Client: My starting design is this nanobody: DVQLQASGGGSVQAGGSLRLSCVASQNMSSFFWMGWYRQVPGSQRERVALIFIGGTSYAGSVEGRFTISRDNAKNSIYLQMNNLKPEDSAVYYCRAHFFGSYWGQGTQVTVSS

Its target is a pyridoxamine 5'-phosphate oxidase putative domain-containing protein from Desulfobacterales: MAVIPDIALDILAEPKSVKMVGTVNNEGVPNVVIISTISVLTPEKIAFADICLGKTKANLKQNGKLTITVIGSEKKAYQIKCKFIHFDKKTPIFGLWHEPIYQKTMMRLKAVAIANVIEVTEAGLDL

In silico complex, binder last:
């Protein structure tokens, strides 16, 4: 297991950081989407909202593989390799997210996707 | 906007104890996690202790000596610091995280030999 370093935690917390989730199906077809609800539950565990996940949800159910890329305001980027655990509807995490997500989107939260952090690498060079 | 007010710093001799407090202006149960960081002049802030839904995490240098806790009724988190060492001297900051991060003003802890 890996721990998200403080610099990556700070980038994830920036209001304008770009947060993408890469997944793959069992045939090897990749999918990448922007998911603005990505947040850190613990330094070893991340979560994001399931509101209308399509292929991302399907891919996670097949093999649980995902990578998060976060890009911050100072040309810093991190890749966070994760293993999907489950979609949560029953713990306090779901209740905590439900109202803020509805206020922001006018759509109801279906579940919270939860994943363990496996590896964190600095991504973006000064390009 | 979230406001965090840290207090409880001071001077103690090595081996002593202090308890830091951080009061949030919003209902604390709406944060994903909160915690304490510390900073020595000339260095970056370092993580000391975090409290999450369902758990806590500590820096190795403070494990077994420091305890983070929360009191939802008082909208506060605490850091109980026991067996303090001179290397624990720093400005301590509280942090709260809910889609974004918020920082309190620091409180000075000074541990003398």
């Amino acid at each position: 297991m890996a721990v998200i370093p403080d610099i990556a935690l700070d980038i994830l917390a920036e209001p304008k950081s770009v947060k993408m989730v890469g997944t793959v199906n069992n045939e090897g077809v990749p999918n990448v989407v922007i998911i603005s609800t990505i947040s850190v539950l613990t330094p070893e565990k991340i979560a994001f909202a399931d509101i209308c996940l399509g292929k991302t949800k399907a891919n996670l159910k097949q093999n649980g593989k995902l990578t998060i890329t976060v890009i911050g305001s100072e040309k810093k980027a991190y890749q966070i390799k994760c293993k999907f655990i489950h979609f949560d509807k029953k713990t306090p995490i779901f209740g905590l997210w439900h109202e803020p997500i509805y206020q922001k989107t006018m759509m109801r939260l279906k579940a919270v996707a939860i994943a363990n952090v496996i590896e964190v690498t600095e991504a973006g060079l000064d390009l | 906007d979230v406001q965090l007010q840290a207090s409880g710093g001071g001077s103690v001799q090595a081996g002593g104890s202090l308890r830091l407090s951080c009061v949030a202006s919003q209902n604390m149960s709406s944060f994903f996690w909160m915690g304490w960081y510390r900073q020595v002049p000339g260095s970056q802030r370092e993580r000391v202790a975090l409290i999450f839904i369902g758990g806590t995490s500590y820096a190795g240098s403070v494990e077994g000596r420091f305890t983070i806790s929360r009191d939802n009724a008082k909208n506060s988190i605490y850091l109980q610091m026991n067996n303090l060492k001179p290397e624990d001297s720093a400005v301590y900051y509280c942090r709260a995280h809910f889609f974004g991060s918020y920082w309190g003003q620091g409180t000075q802890v000074t541990v003398s030999s």

How does the binder sit?

Consultant: Every structure and binding outcome here is a computational prediction, not a measurement. Numbering is sequential along each chain, without an antibody scheme.

In CDR1, F32 rests on target S39 and W97, and W33 hydrogen-bonds to the backbone of target V40. In CDR2, F52 covers target L41, T42 and P43, a stretch of strand and loop, while I53 meets target I93. In CDR3, H97 lies against target A13, F98 against the target's helical L96 and P100, and F99 against target T37 and W97. Framework R47 and CDR3's R95 form salt bridges with D6 and D10, respectively, on another target helix.

Client: What is your verdict on the first step, F52->N with S101->G: a help, a hindrance, or neither?

Consultant: A predicted hindrance. Binder F52 had covered target L41 through P43, while S101 in CDR3 only grazed target A13. The variant has no reliable pose, so a cost from trading the ring for a small amide is only an inference.

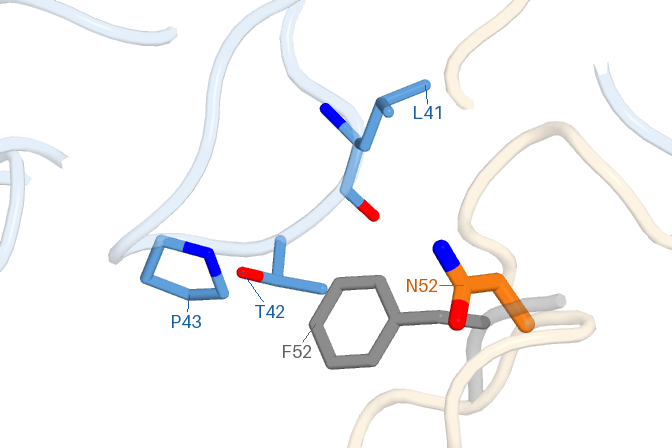
F52->N laid onto the earlier pose beside target L41, T42 and P43, with the old side chain gray, the new one orange and target residues blue. Dashes in these pictures mark polar contacts in a single prediction; only those that persist from model to model count as bonds in the text.

Client: Would swapping the incumbent, our best design so far, for the S30->W and I53->D variant improve binding?

Consultant: No, a setback is predicted. S30 in CDR1 had brushed target L96, and binder I53 had leaned on target I93. No dependable pose emerges. Either added bulk or a charge beside this hydrophobic helix could be responsible.

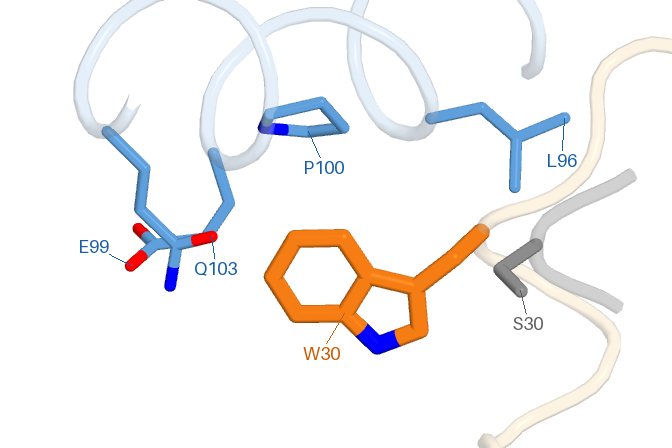
S30->W beside target L96, E99, P100 and Q103.

Client: Does the variant with S30->L and F98->M retain less affinity than the incumbent?

Consultant: No, its predicted affinity is about the same. Binder L30 still only brushes target L96. The flexible M98 keeps target P100 but gives up L96, and binder F52 loses target L41. Neither replacement is kept.

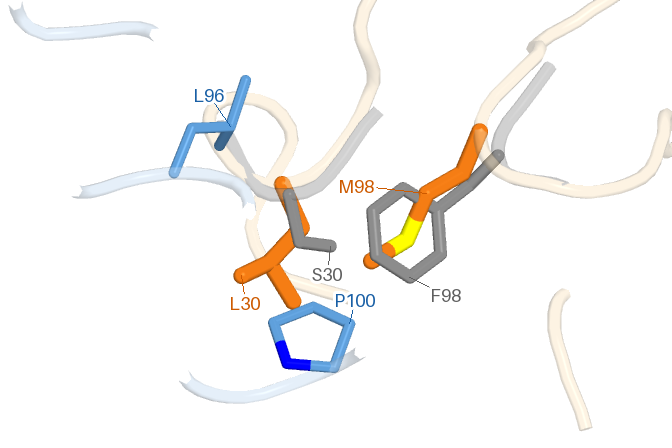
F98->M and S30->L with target L96 and P100.

Client: Is F52->Q with F98->I expected to increase affinity?

Consultant: No, a decrease is expected. The binder loses the ring over target L41 through P43 and the ring on target L96 and P100, and cannot be placed with confidence. Reduced hydrophobic coverage may matter, but I cannot separate the replacements.

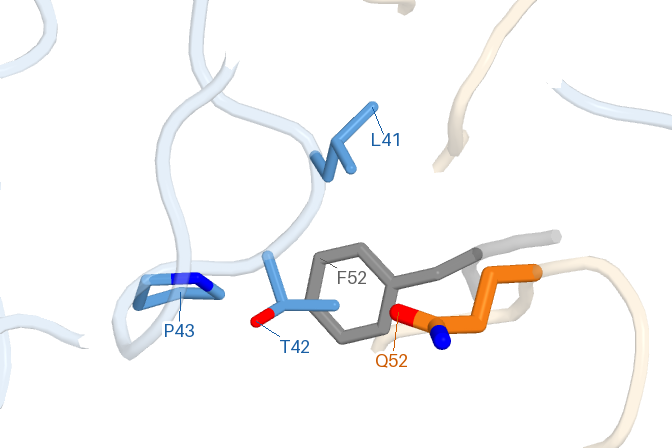
F52->Q beside target L41, T42 and P43.

Client: Does F52->Y with H97->N weaken or strengthen the grip?

Consultant: Neither, the modelled grip is essentially unchanged. Y52 preserves the ring's contacts and adds target V40, while the shorter N97 nearly lets go of target A13. Binder I53 also gains target L96, and F99 gains target K104. Gains and losses may cancel, and the incumbent stays.

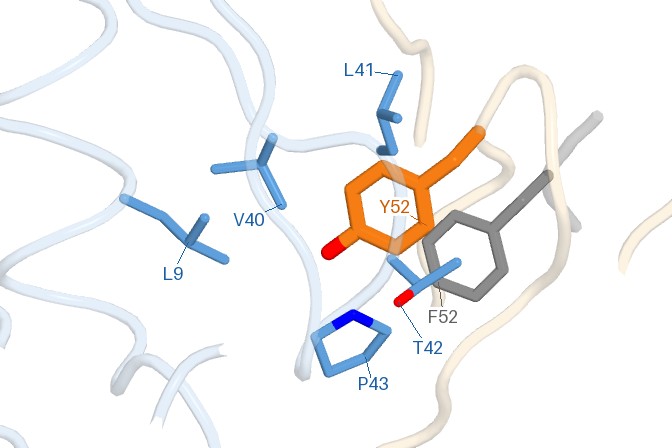
F52->Y among target L9, V40, L41, T42 and P43.

Client: Is F32->L with F52->I a help, a hindrance, or neither?

Consultant: A hindrance, by prediction. Smaller aliphatic side chains replace the rings that met target S39 and W97 and target L41 through P43. They may fill those surfaces less well, though there is no trustworthy pose to show it.

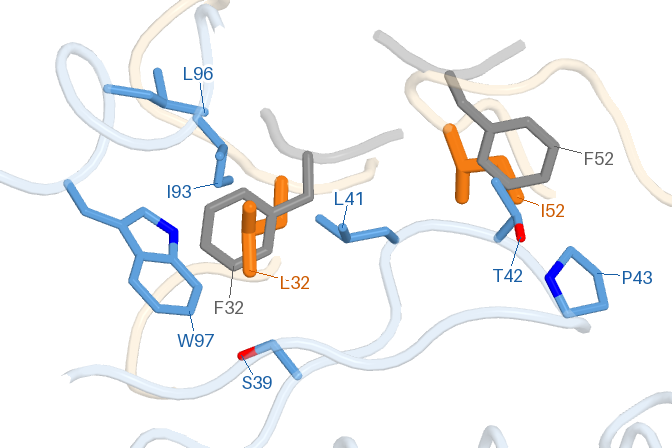
F32->L and F52->I with target S39, L41, T42, P43 and W97.

Client: Would moving to F32->Q with F98->I improve our hit?

Consultant: No, it is predicted to be a lateral change. Binder Q32 stays against target W97, and its amide turns the contact with target S39 into a hydrogen bond. I98 holds target P100 but loses L96. Its tolerance here casts suspicion on F52->Q in the earlier pairing.

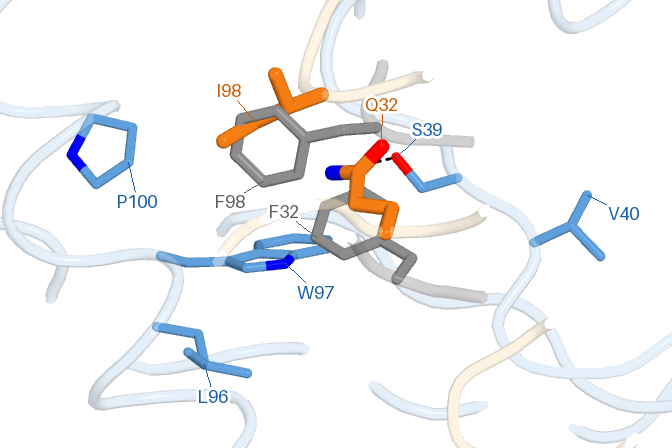
F32->Q and F98->I with target S39, L96, W97 and P100.

Client: Does the F31->D and R95->K variant retain less affinity?

Consultant: Yes, it is predicted to retain less. F31 in CDR1 had no stable target contact, whereas R95 paired with target D10. Lysine keeps the charge but has less reach and different hydrogen-bonding geometry. That could matter, as could aspartate disturbing CDR1, but no convincing pose settles it.

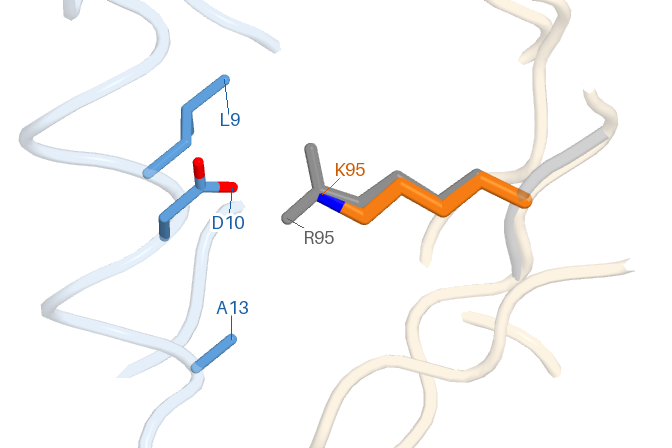
R95->K laid onto the earlier pose near target L9, D10 and A13.

Client: Should we expect S29->E with F32->L to increase affinity?

Consultant: No, essentially no change is expected. Position 29 in CDR1 skims target L96 either way. Binder L32 keeps target W97 and exchanges S39 for I93. A ring seems optional at binder position 32, which points toward F52->I in the earlier loss.

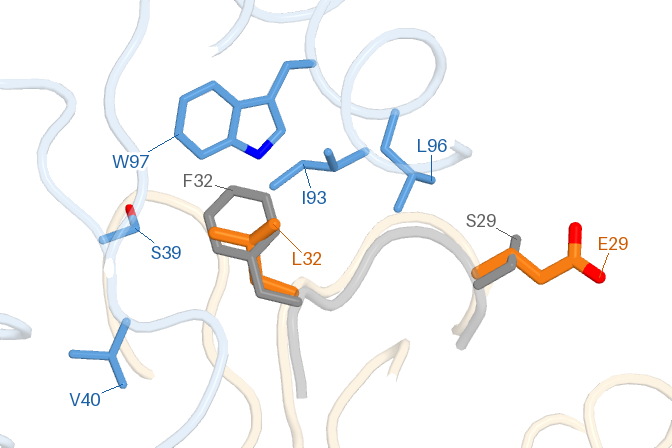
F32->L and S29->E with target S39, I93, L96 and W97.

Client: Does F52->I with S101->G weaken or strengthen the hold?

Consultant: It weakens the predicted hold. No credible pose replaces the one with binder F52 on target L41 through P43 and S101 near target A13. Isoleucine's branched shape may fit poorly, but glycine could also loosen CDR3, and each has appeared in a losing pair before.

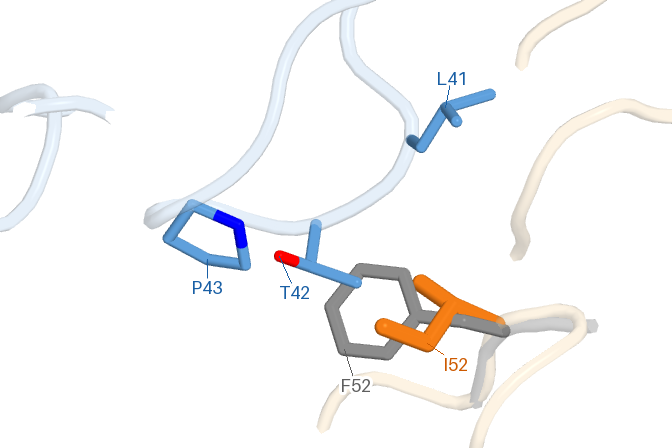
F52->I laid onto the earlier pose beside target L41, T42 and P43.

Client: What is your verdict on F52->T with G100->Q?

Consultant: Neither help nor hindrance is predicted, so the starting design remains the incumbent. Binder T52 keeps only target T42, while Q100 in CDR3 reaches the target's loop residue P15, where glycine had no lasting contact. That gain may offset the loss. Position 52 evidently can do without a ring in some combinations.

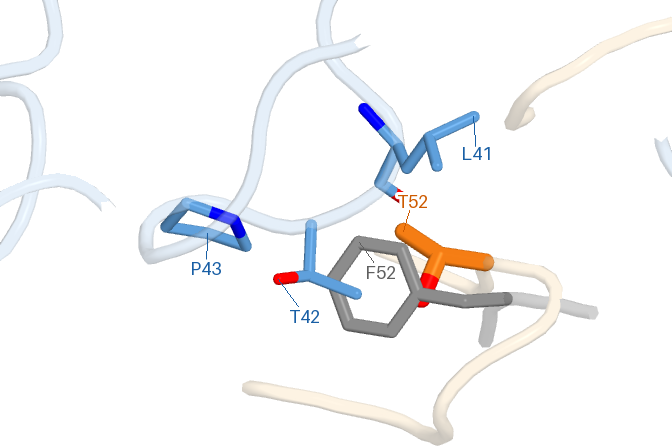
F52->T beside target L41, T42 and P43.

Client: Would swapping the incumbent for H97->R with G100->N be an improvement?

Consultant: No, a computed setback. Binder H97 had rested on target A13, with G100 making no regular contact. A long, charged arginine may be awkward against that small nonpolar residue, but the variant's placement is too uncertain to tell.

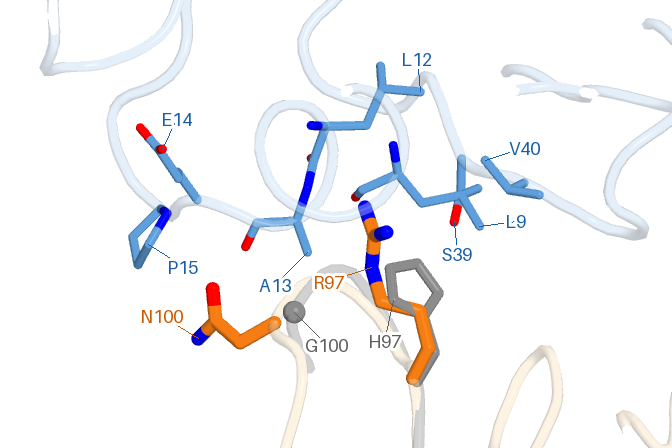
H97->R and G100->N laid onto the earlier pose near target L12, A13, P15 and S39.

Client: Does the G54->L and G100->V variant retain less affinity?

Consultant: No, it is predicted to hold far more, and it becomes the incumbent. Neither glycine had a steady partner. Now L54 in CDR2 lies against the target's strand residues L41 and K45, and forms a backbone-to-backbone hydrogen bond with L41. Binder V100 meets target P15, and W33 gains target L9.

Leucine suits both a neighbouring leucine and the hydrocarbon stem of lysine, and that packing may hold the backbone in place for the hydrogen bond. This step alone cannot divide the credit between the replacements.

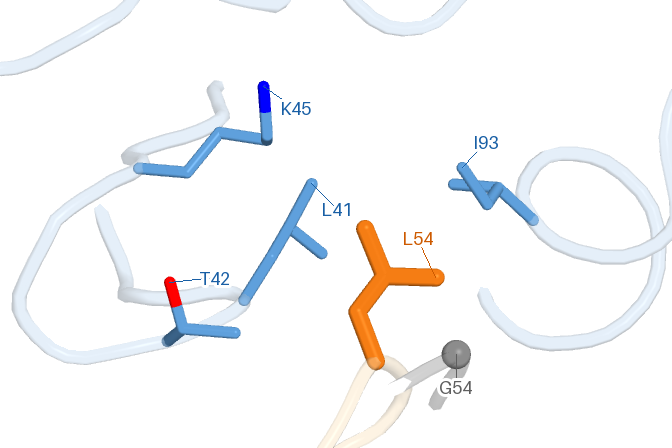
G54->L with target L41, T42, K45 and I93.

Client: On that incumbent, is F52->Y with I53->D expected to increase affinity?

Consultant: No, a large decrease is expected. In the incumbent, F52 spans target L9 and V40 through P43, and I53 touches target L41. Here the pose shifts: Y52 keeps only target T42 and P43, and D53 has no stable partner. Binder L54 loses its packing and hydrogen bond with target L41, and W33 loses target L9. New contacts with target L96 and W97 do not compensate. Since tyrosine was tolerated earlier, aspartate beside a hydrophobic surface is the likelier cause.

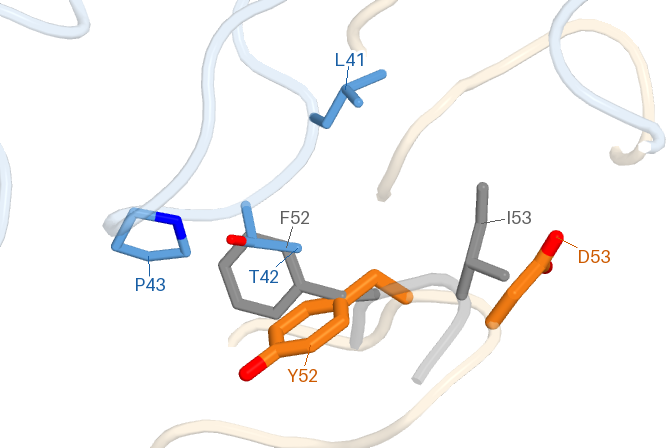
F52->Y and I53->D near target L41, T42 and P43, with the old binder laid onto the new pose.

Client: Does F52->L with L54->G weaken or strengthen the grip?

Consultant: It greatly weakens the modelled grip. Binder L52 merely grazes target L41 and T42, and G54 gives up the packing on target L41 and K45 along with the backbone bond. Binder W33 and S101 gain hydrogen bonds to the backbones of target V40 and A13, and F99 gains target W97, but these apparently cannot replace CDR2's hold.

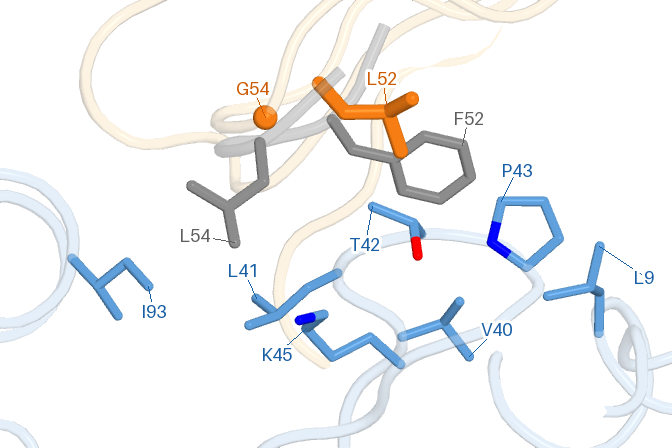
F52->L and L54->G with target L9, L41, T42, P43 and K45.

Client: And F52->W with L54->G: a help, a hindrance, or neither?

Consultant: A large predicted hindrance. The leucine that met target L41 and K45 is gone again, a bulkier ring replaces binder F52, and no reliable pose results. Losing L54 is common to this step and the previous one, although tryptophan may add its own cost.

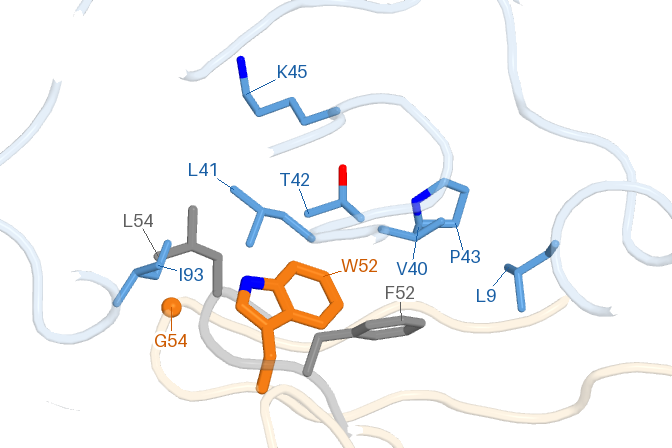
F52->W and L54->G with target L9, L41, T42, P43 and K45.

Client: Would trading the incumbent for F98->S with V100->G improve our hit?

Consultant: Yes, an improvement is predicted, and both replacements carry forward. Binder positions 98 and 100 release target P100 and P15, respectively, and W33 loses target L9. Meanwhile binder F99 takes over target P100. Smaller neighbours may let that ring settle against the helix, though the contacts explain the gain only partly. Since V100 can go, L54 looks like the main source of the earlier advance.

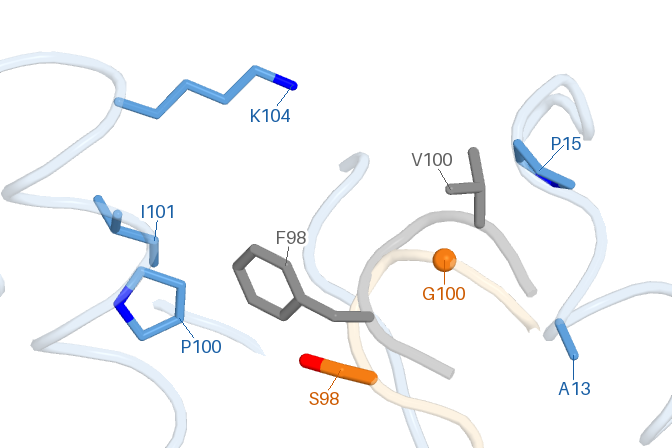
F98->S and V100->G with target A13, P15, P100, I101 and K104.

Client: Does the M28->I and T56->I variant retain less affinity than this incumbent?

Consultant: No, it is computed to hold more, and it becomes the incumbent. Neither position 28 in CDR1 nor 56 in CDR2 touches the target consistently, before or after. Binder H97 gains a hydrogen bond to target S39, while F52 loses target L41. An indirect effect on loop shape is possible, but direct contacts do not explain the result.

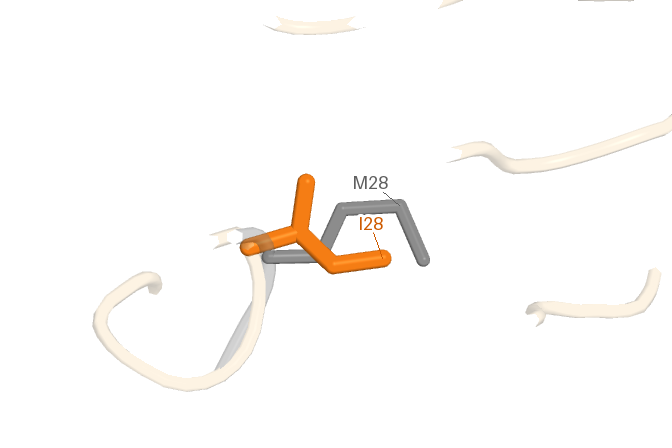
M28->I, with no target residue close enough to be drawn.

Client: Which design is best overall?

Consultant: That last one, which has a confidently modelled interface and is predicted to bind far better than the start. Its sequence is: DVQLQASGGGSVQAGGSLRLSCVASQNISSFFWMGWYRQVPGSQRERVALIFILGISYAGSVEGRFTISRDNAKNSIYLQMNNLKPEDSAVYYCRAHSFGSYWGQGTQVTVSS

It carries M28->I, G54->L, T56->I and F98->S.

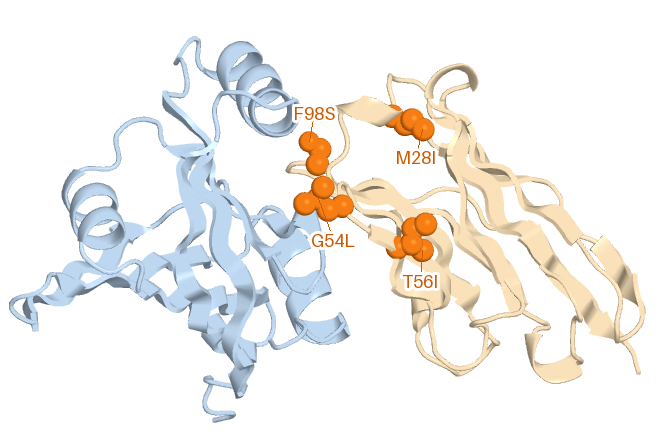
The whole final complex, with the target pale blue, the binder pale orange and side chains that differ from the start as orange spheres.

Client: What does this target want from a binder?

Consultant: The predictions favor a hydrophobic CDR2. That means leucine at 54 against target L41 and K45, with its backbone bonded to L41; isoleucine at 53 against target L41, L96 and W97; and phenylalanine at 52 across target L9, V40, T42 and P43.

Around that core, the favored design puts aromatic F99 on target T37, W97, P100 and I101. Binder W33 and H97 meet target A13, with H97 also bonding to target S39, and arginines at 47 and 95 pair with the target's acidic D6 and D10. Binder position 32 reaches target W97 as phenylalanine, leucine or glutamine, while 98 and 100 can be small. Isoleucines at 28 and 56 are favored as a pair.

The predictions argue against aspartate at 53, a return to glycine at 54 and most departures from F52, and they suggest caution with R95->K and H97->R. Because every replacement comes with a partner, these single-position preferences remain inferences.